Q: A strand tyrosine on the target meets a phenylalanine from this 81-residue minibinder. The target is an ACT domain-containing protein from Candidatus Lokiarchaeota.

Target sequence: MEQDEQEEKKQISYGKLMQKKDFDENTFIPNSVREKIKNTPFYLFIFIPADDLIKLSIFPCQNSDVKKILIRLKEFSPDLVKGISDVLKKFNLDIGTIHTTGLCFEAINCFYETYIDAATLREKNISIEKVRDEFLHVQRVREVKIIDIDIDSN

Starting binder: DDDDRFLIIKVDDDDDDDEVFVGLFFDDDDDDGLPAFALSNNDDPYLVELIRLDDDEFLIIVTNENGDEKTLILDLDDLDQ

Here is the predicted structure of the unmutated complex.
């Protein structure tokens, strides 16, 4: 019974990568809006659903090496934020941050979600497991997931 | 002696009901600060988004449970450093 964590499954945001070819062929984005965004090989789509709307943010990306880092926290504190920041800096991931959200329920269930261009991990041959372990050593961190954001083709 | 900075920004609506604060953590090195957040001490959940617009410019979006948004543009050049 305790193995099924039934109340703790939601994500704040949902991300997908789109190649430029598919992005250019998409017809729901007005041309006057499309011409304002930087021309890049990939575009990151981040969906944040709510009861009466879905917010969509679109970010130009040079790489397909985008990762989402989900951190579940026991309690929010400035020391926790510093610990997370220090890990990001250790792996040169801080400069690749694209979009970060945070949400707390009752101050004791906090979620931190960040989308990062993680090309430096591949370039320096740094394992994801090593990064995940470093986050788990930060005090008050309960759970860490690192998710590859897949390219949505067709 | 420039230490790490934790900046607290009040997203004010002038009412006494709820006050929402956003926390940002900035390193004292040449690296840009990293986004951080803090939620209000009230009972209602608030969603905080931090989005980089430029080298020193950030968009902060705070959304309450009813979907009401408040936005703030933070320019690090306006801070005293």
């Amino acid at each position: 019974m305790e193995q099924d964590e039934q109340e703790e499954k939601k994500q704040i945001s949902y991300g997908k990568l789109m190649q430029k070819k598919d992005f250019d062929e998409n017809t729901f984005i007005p041309n006057s809006v499309r011409e304002k965004i930087k021309n890049t090989p990939f575009y990151l789509f981040i969906f944040i659903p709510a009861d009466d709307l879905i917010k969509l943010s679109i970010f130009p990306c040079q790489n397909s090496d985008v990762k989402k880092i989900l951190i579940r926290l026991k309690e929010f504190s400035p020391d926790l934020v510093k610990g997370i920041s220090d890990v990001l800096k250790k792996f040169n991931l801080d400069i690749g941050t694209i979009h970060t959200t945070g949400l707390c329920f009752e101050a004791i269930n906090c979620f931190y979600e960040t989308y990062i261009d993680a090309a430096t991990l591949r370039e320096k041959n740094i394992s994801i497991e090593k990064v995940r372990d470093e986050f788990l050593h930060v005090q008050r961190v309960r759970e860490v997931k690192i998710i590859d954001i897949d390219i949505d083709s067709n | 002696d420039d230490d790490d900075r934790f900046l607290i920004i009040k997203v004010d609506d002038d009412d006494d009901d709820d006050e929402v604060f956003v926390g940002l953590f900035f390193d004292d090195d040449d690296d840009d600060g990293l986004p951080a957040f803090a939620l209000s001490n009230n009972d209602d959940p608030y969603l905080v988004e931090l989005i980089r617009l430029d080298d020193d410019e950030f968009l902060i979006i705070v959304t309450n449970e009813n979907g009401d948004e408040k936005t703030l543009i933070l320019d690090l050049d306006d801070l005293d450093q």

How do they fit together?

A: Binder Val48 and Leu50 form backbone hydrogen bonds with target Gly102 and Thr100, pairing two strands, while other binder residues meet a target helix. Every structure and binding verdict here comes from computation, not experiment. Each candidate mutates the baseline, the best binder so far.

Q: What about D4N+A38K+E49M+E69L? Asp4 forms a salt bridge with target Lys82, as Glu49 and Glu69 do with target Lys55.

A: It is inferior by the score, with no reliable binding geometry. Removing the acidic partners of those lysines may be responsible.

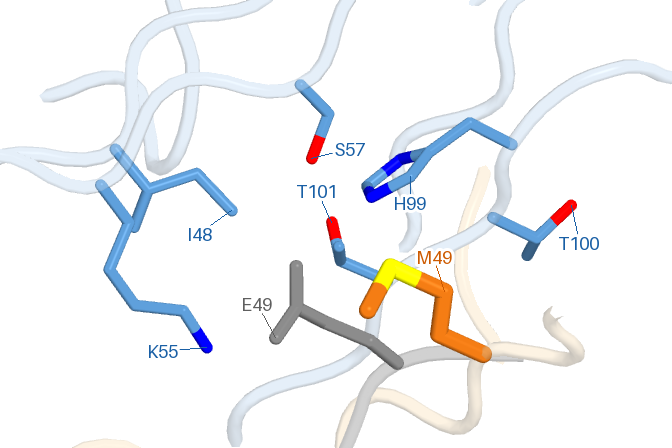
E49M overlaid on the earlier pose near target Ile48, Lys55 and His99, with the old side chain gray, the new orange and target residues blue. In every panel, a dashed line is a polar contact in that particular model; the text counts only contacts that most of the models share.

Q: And D29E+Y46R+E49L+E69R? Besides its salt bridge, Glu49 hydrogen-bonds to target His99.

A: The calculation disfavors it, and its placement is uncertain. Leucine cannot make that hydrogen bond, and Arg69 might repel target Lys55.

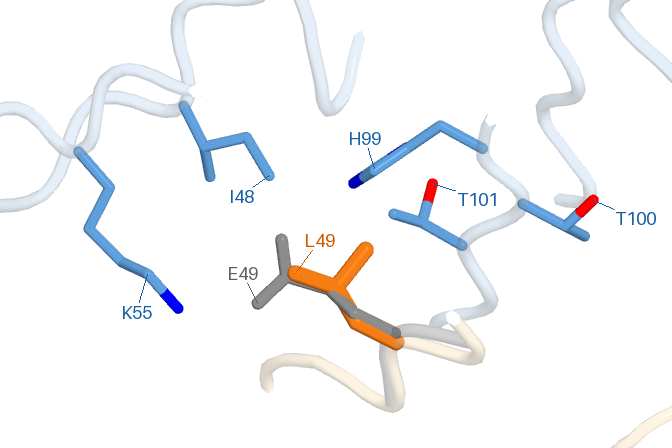
E49L overlaid on the earlier pose, beside target Ile48, Lys55 and His99.

Q: In F6H+A38V+V48Q+I51E, the outgoing Phe6 touches target Pro78, and Ile51 touches target Phe59 and His99. What happens?

A: The set is predicted to be deleterious. No dependable contacts emerge, but polar replacements plausibly suit these packing sites poorly.

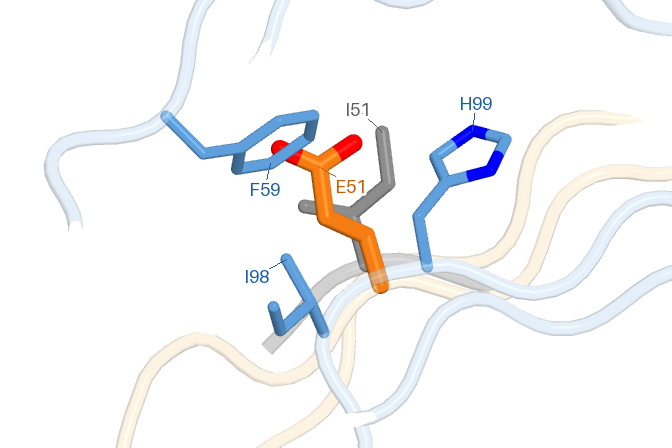
I51E with target Phe59, Ile98 and His99.

Q: How does D27L+L34A+E49Y+L50V fare? Asp27 pairs with target Lys89, and Leu34 rests against target Ser85 and Asp94.

A: It is less likely to bind, by the model, which cannot place it convincingly. Lost charges and a shortened side chain at position 34 could both contribute.

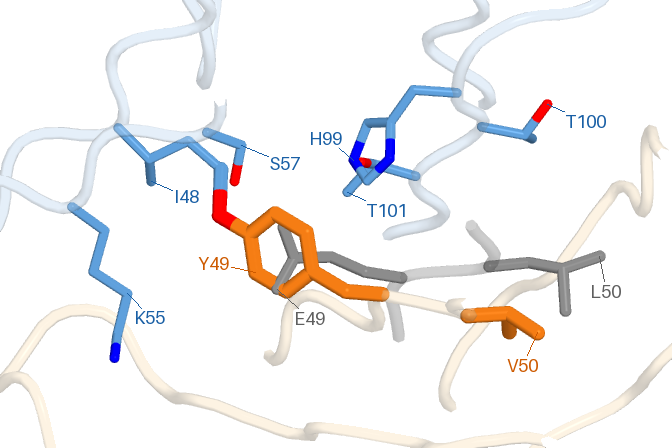
E49Y+L50V near target Lys55, His99 and Thr100.

Q: What of F37L+P45F+L47Q+I51Y? Phe37 meets target Tyr112, Pro45 meets target Phe105, and Leu47 meets target Ile12 and Ile48.

A: It is inferior by the score. Its pose is unresolved, so disrupted hydrophobic packing is only a guess.

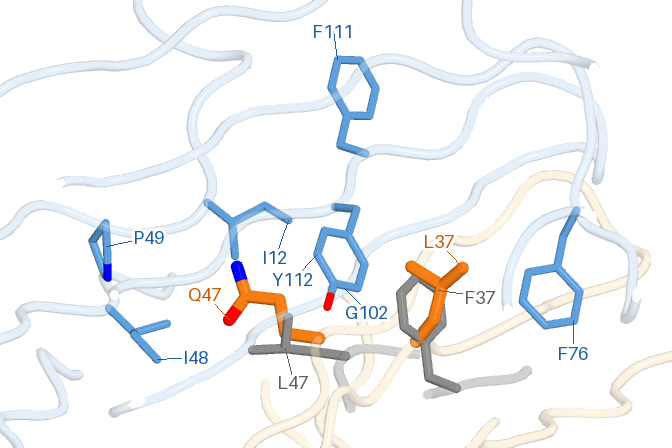
F37L+L47Q with target Ile12, Ile48 and Tyr112.

Q: F37M+E49D+L50I+E69D preserves the charges facing target Lys55. How does it compare?

A: It is disfavored by the calculation, without a trustworthy pose. The shorter aspartates may not reach the lysine, though losing the Phe37 ring could matter too.

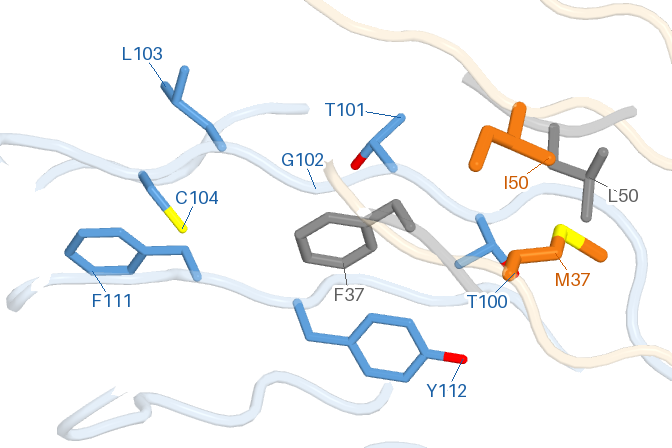
F37M+L50I overlaid on the earlier pose, near target Thr100, Gly102 and Tyr112.

Q: And D4E+L47I+E49K+L50R, which includes Glu49, partner of target Lys55, and Leu50, partner of target Thr100?

A: It is predicted to be deleterious, so the starting binder remains the baseline. The geometry is uncertain, but added positive charge may repel that lysine.

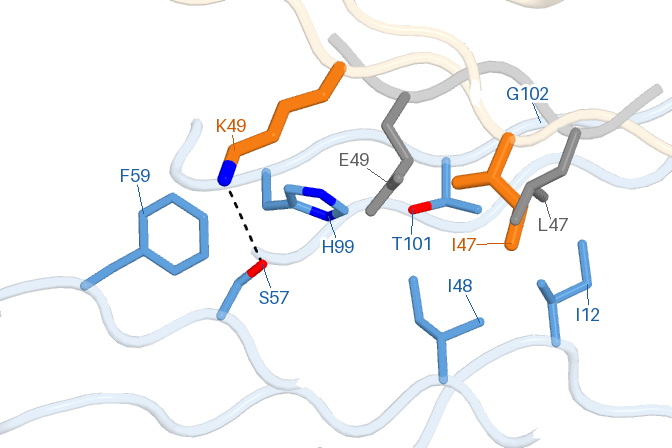
L47I+E49K near target Ile12, Ile48 and His99.

Q: What about G23Y+D30T+D32S+P35V? Pro35 grazes target Thr97, Thr100 and Tyr112, and the others make no lasting contact.

A: It is far superior by the score and becomes the baseline. Tyr23 lies against target Phe76 and Pro78, and Val35 against target Val81, Ile84 and Tyr112. Thr30 hydrogen-bonds to target Asp94 and touches target Ile95, while Ser32 bonds to that aspartate's backbone. Binder Asp27 loses its salt bridge.

Covering hydrophobic surface and replacing acids near a target acid probably both help, and valine suits a strand better than proline. No single mutation can take the credit.

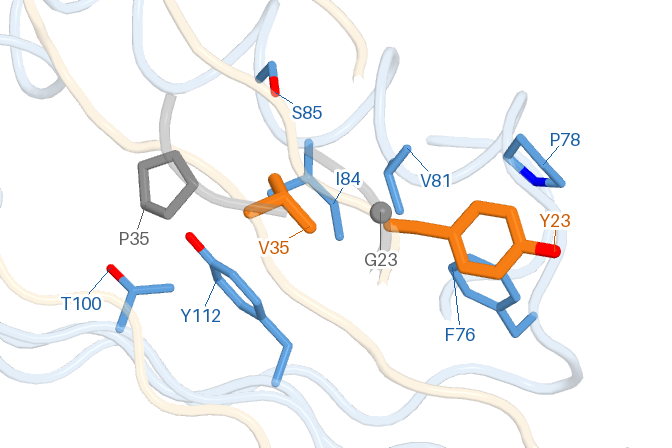
P35V+G23Y with target Phe76, Pro78, Val81, Ile84 and Tyr112.

Q: How about D4W+L34W+V35M+P45I? Asp4 now pairs with target Lys82 and Lys89, while Leu34 and Val35 lie against the same helix.

A: The calculation strongly disfavors it. Trp34 hydrogen-bonds to target Ser85 and Met35 keeps valine's partners, but Trp4 cannot form salt bridges. The added bulk may shift the binder, since Phe6, Thr30 and Ser32 also lose contacts.

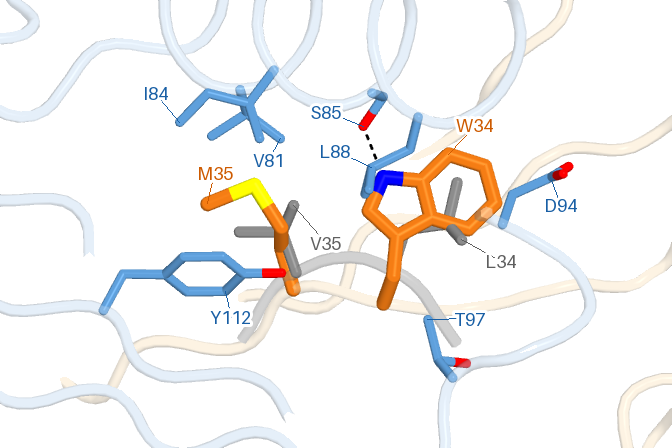
L34W+V35M with target Val81, Ile84, Ser85 and Leu88.

Q: And F25Y+T30W+S32K+L47F? Thr30 and Ser32 hold target Asp94, Phe25 meets the helix, and Leu47 touches target Ile12, Ile48, Thr101 and Leu103.

A: It is much less likely to bind, by the model. Tyr25 keeps its partners and Phe47 most of them, but Trp30 disengages and Lys32 bonds to the backbone of target Thr97 instead. Losing the bonds to target Asp94, along with binder Asp4's salt bridges, is a plausible cause.

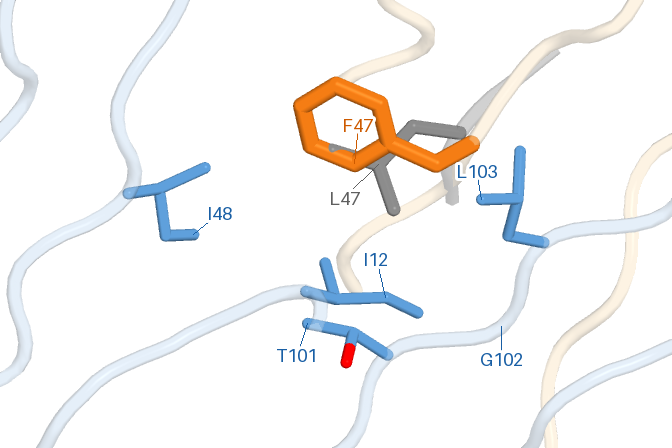
L47F with target Ile12, Ile48 and Leu103.

Q: What does D4Y+A36S+D43L+Y46Q do? Asp4 has its lysine partners, and Ala36 shares a backbone hydrogen bond with target Gly102.

A: It is predicted to be strongly deleterious. Tyr4 finds no stable partner, Ser36 loses the backbone bond, and binder Thr30 releases target Asp94. These losses seem to outweigh new hydrogen bonds from binder Arg52.

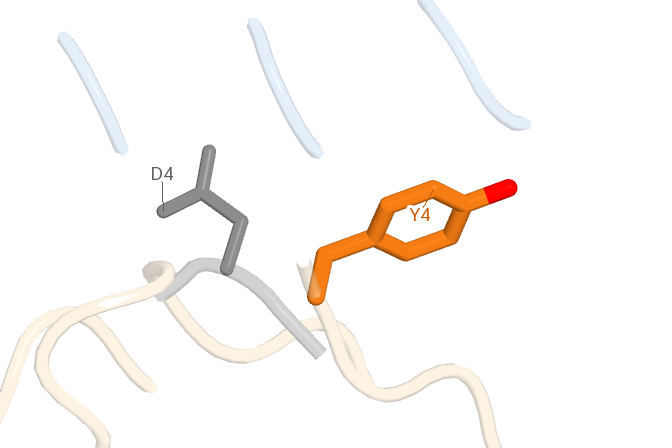
D4Y with the old binder overlaid on the new pose and no target residue close enough to draw.

Q: What about G33E+F37A+L39F+L50M? Phe37 nestles among target residues including Leu73, Phe76, Val81 and Tyr112, and Gly33 bonds through its backbone to target Thr97.

A: It is far inferior by the score. Ala37 only brushes target Phe76 and Cys104, Glu33 loses the hydrogen bond, and Phe39 loses leucine's contact with target Phe76. Met50 preserves strand pairing. An emptied hydrophobic pocket is a likely cost, though F37A is not isolated.

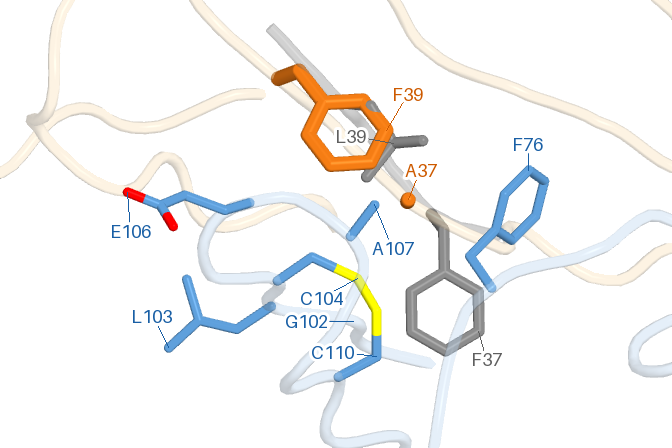
F37A+L39F with target Phe76, Cys104 and Cys110.

Q: And F25L+D27A+A38S+E69R? Phe25 covers target Val81, Lys82 and Ser85, Asp27 touches target Lys89, and Glu69 pairs with target Lys55.

A: It is heavily disfavored by the calculation. Ser38 gains backbone bonds to target Gly102 and Cys104, but Leu25 retains only target Val81 and Arg69 has no steady partner. Reduced helix coverage and lost charge pairing probably dominate.

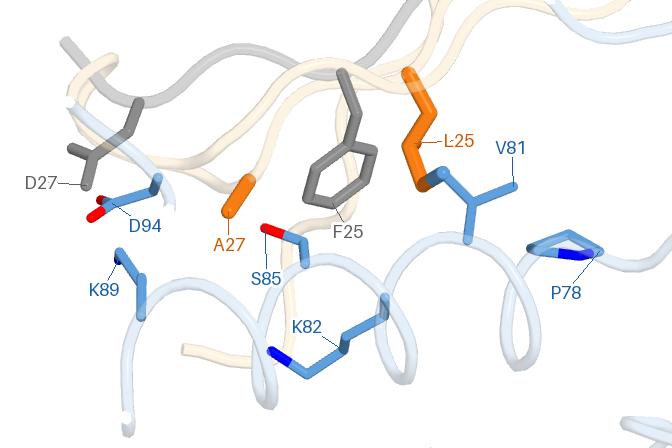
F25L+D27A with target Val81, Lys82, Ser85 and Lys89.

Q: How does Y23K+P45A+Y46F+V48L compare? Tyr23 covers target Phe76 and Pro78, and Val48 pairs with target Gly102.

A: By the model, it is far less likely to bind. Lys23 makes no lasting contact, Leu48's backbone bonds to target Thr101 instead, and binder Asp4 loses its salt bridges. Both the missing ring and the altered strand pairing may hurt.

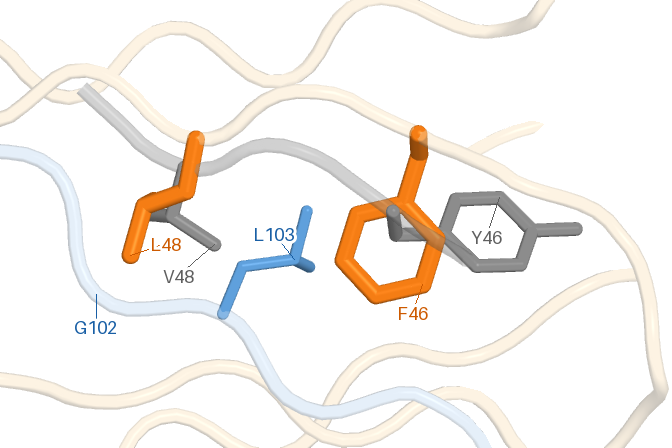
V48L+Y46F beside target Gly102 and Leu103.

Q: What of D27T+L34V+I61G+T63D? Asp27 sits near the like charge of target Asp94, Leu34 reaches target Lys89, and Ile61 and Thr63 skim target Lys55.

A: It is inferior by the score. Thr27 hydrogen-bonds to target Asp94 and Asp63 pairs with target Lys55, but Val34 no longer reaches target Lys89 and binder Asp4 releases target Lys82. These mixed changes offer no clear explanation, although glycine might destabilize its strand.

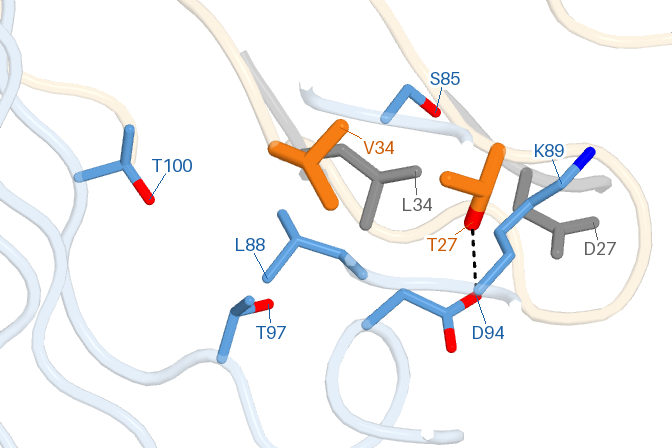
L34V+D27T with target Ser85, Leu88, Lys89 and Asp94.

Q: And D1N+D3S+D16Q+G67H? Asp1 grazes target Lys89, and the rest have no steady partners.

A: It is favored by the calculation and becomes the baseline. His67 settles against target Ala50 and Leu53, while Asn1 and Ser3 only brush target Lys89 and Gln16 stays uninvolved. The added packing probably helps, but reduced negative charge could contribute too.

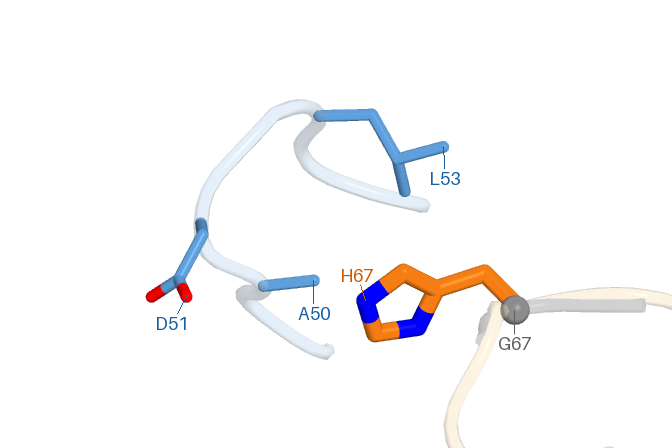
G67H with target Ala50, Asp51 and Leu53.

Q: How about L34M+L39P+D43N+L47T? Leu34 lines the helix, Leu39 touches target Phe76, Cys104 and Ala107, Asp43 meets target Glu106, and Leu47 covers target Ile12 and Ile48.

A: It is predicted to be strongly deleterious and is not kept. Met34 and Pro39 retain their partners, but Asn43 makes only slight contact, Thr47 loses the hydrophobic packing, and binder Ala36 loses its bond to target Gly102. Threonine may be too small and polar here, and proline may distort its strand.

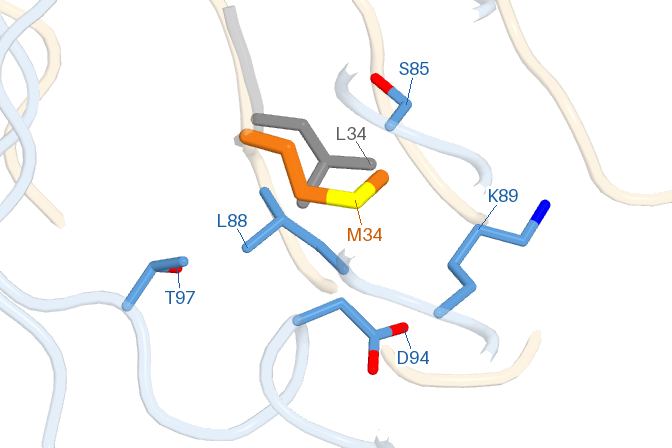
L34M with target Ser85, Leu88, Lys89 and Asp94.

Q: Which design is best overall?

A: The one carrying G23Y+D30T+D32S+P35V and D1N+D3S+D16Q+G67H. It is far superior to the start by the score, with a confidently predicted interface.

Final binder: NDSDRFLIIKVDDDDQDDEVFVYLFFDDDTDSGLVAFALSNNDDPYLVELIRLDDDEFLIIVTNENHDEKTLILDLDDLDQ

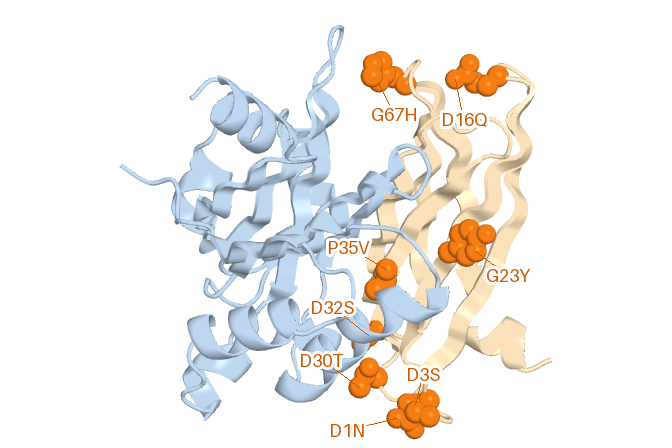
The final complex, with the target pale blue, the binder pale orange and side chains that differ from the start as orange spheres.

Q: What does this target want from a binder?

A: The predictions favor backbone pairing from binder positions 36, 48 and 50 to target Gly102 and Thr100, surrounded by hydrophobic packing. On the binder, that means Phe37 in the pocket by target Tyr112, aromatic rings at 23 and 25, medium aliphatic side chains at 34, 35, 39, 47 and 51, and His67 against the loop holding target Leu53.

They also favor small hydroxyl side chains at 30 and 32 beside target Asp94, glutamates at 49 and 69 for target Lys55, and Asp4 for target Lys82 and Lys89.

They disfavor positive charge facing target Lys55, shrinking the hydrophobic anchors or making them polar, tryptophan at 30 or 34, and new proline or glycine within strands. Because the mutations come in groups, each positional preference remains an inference.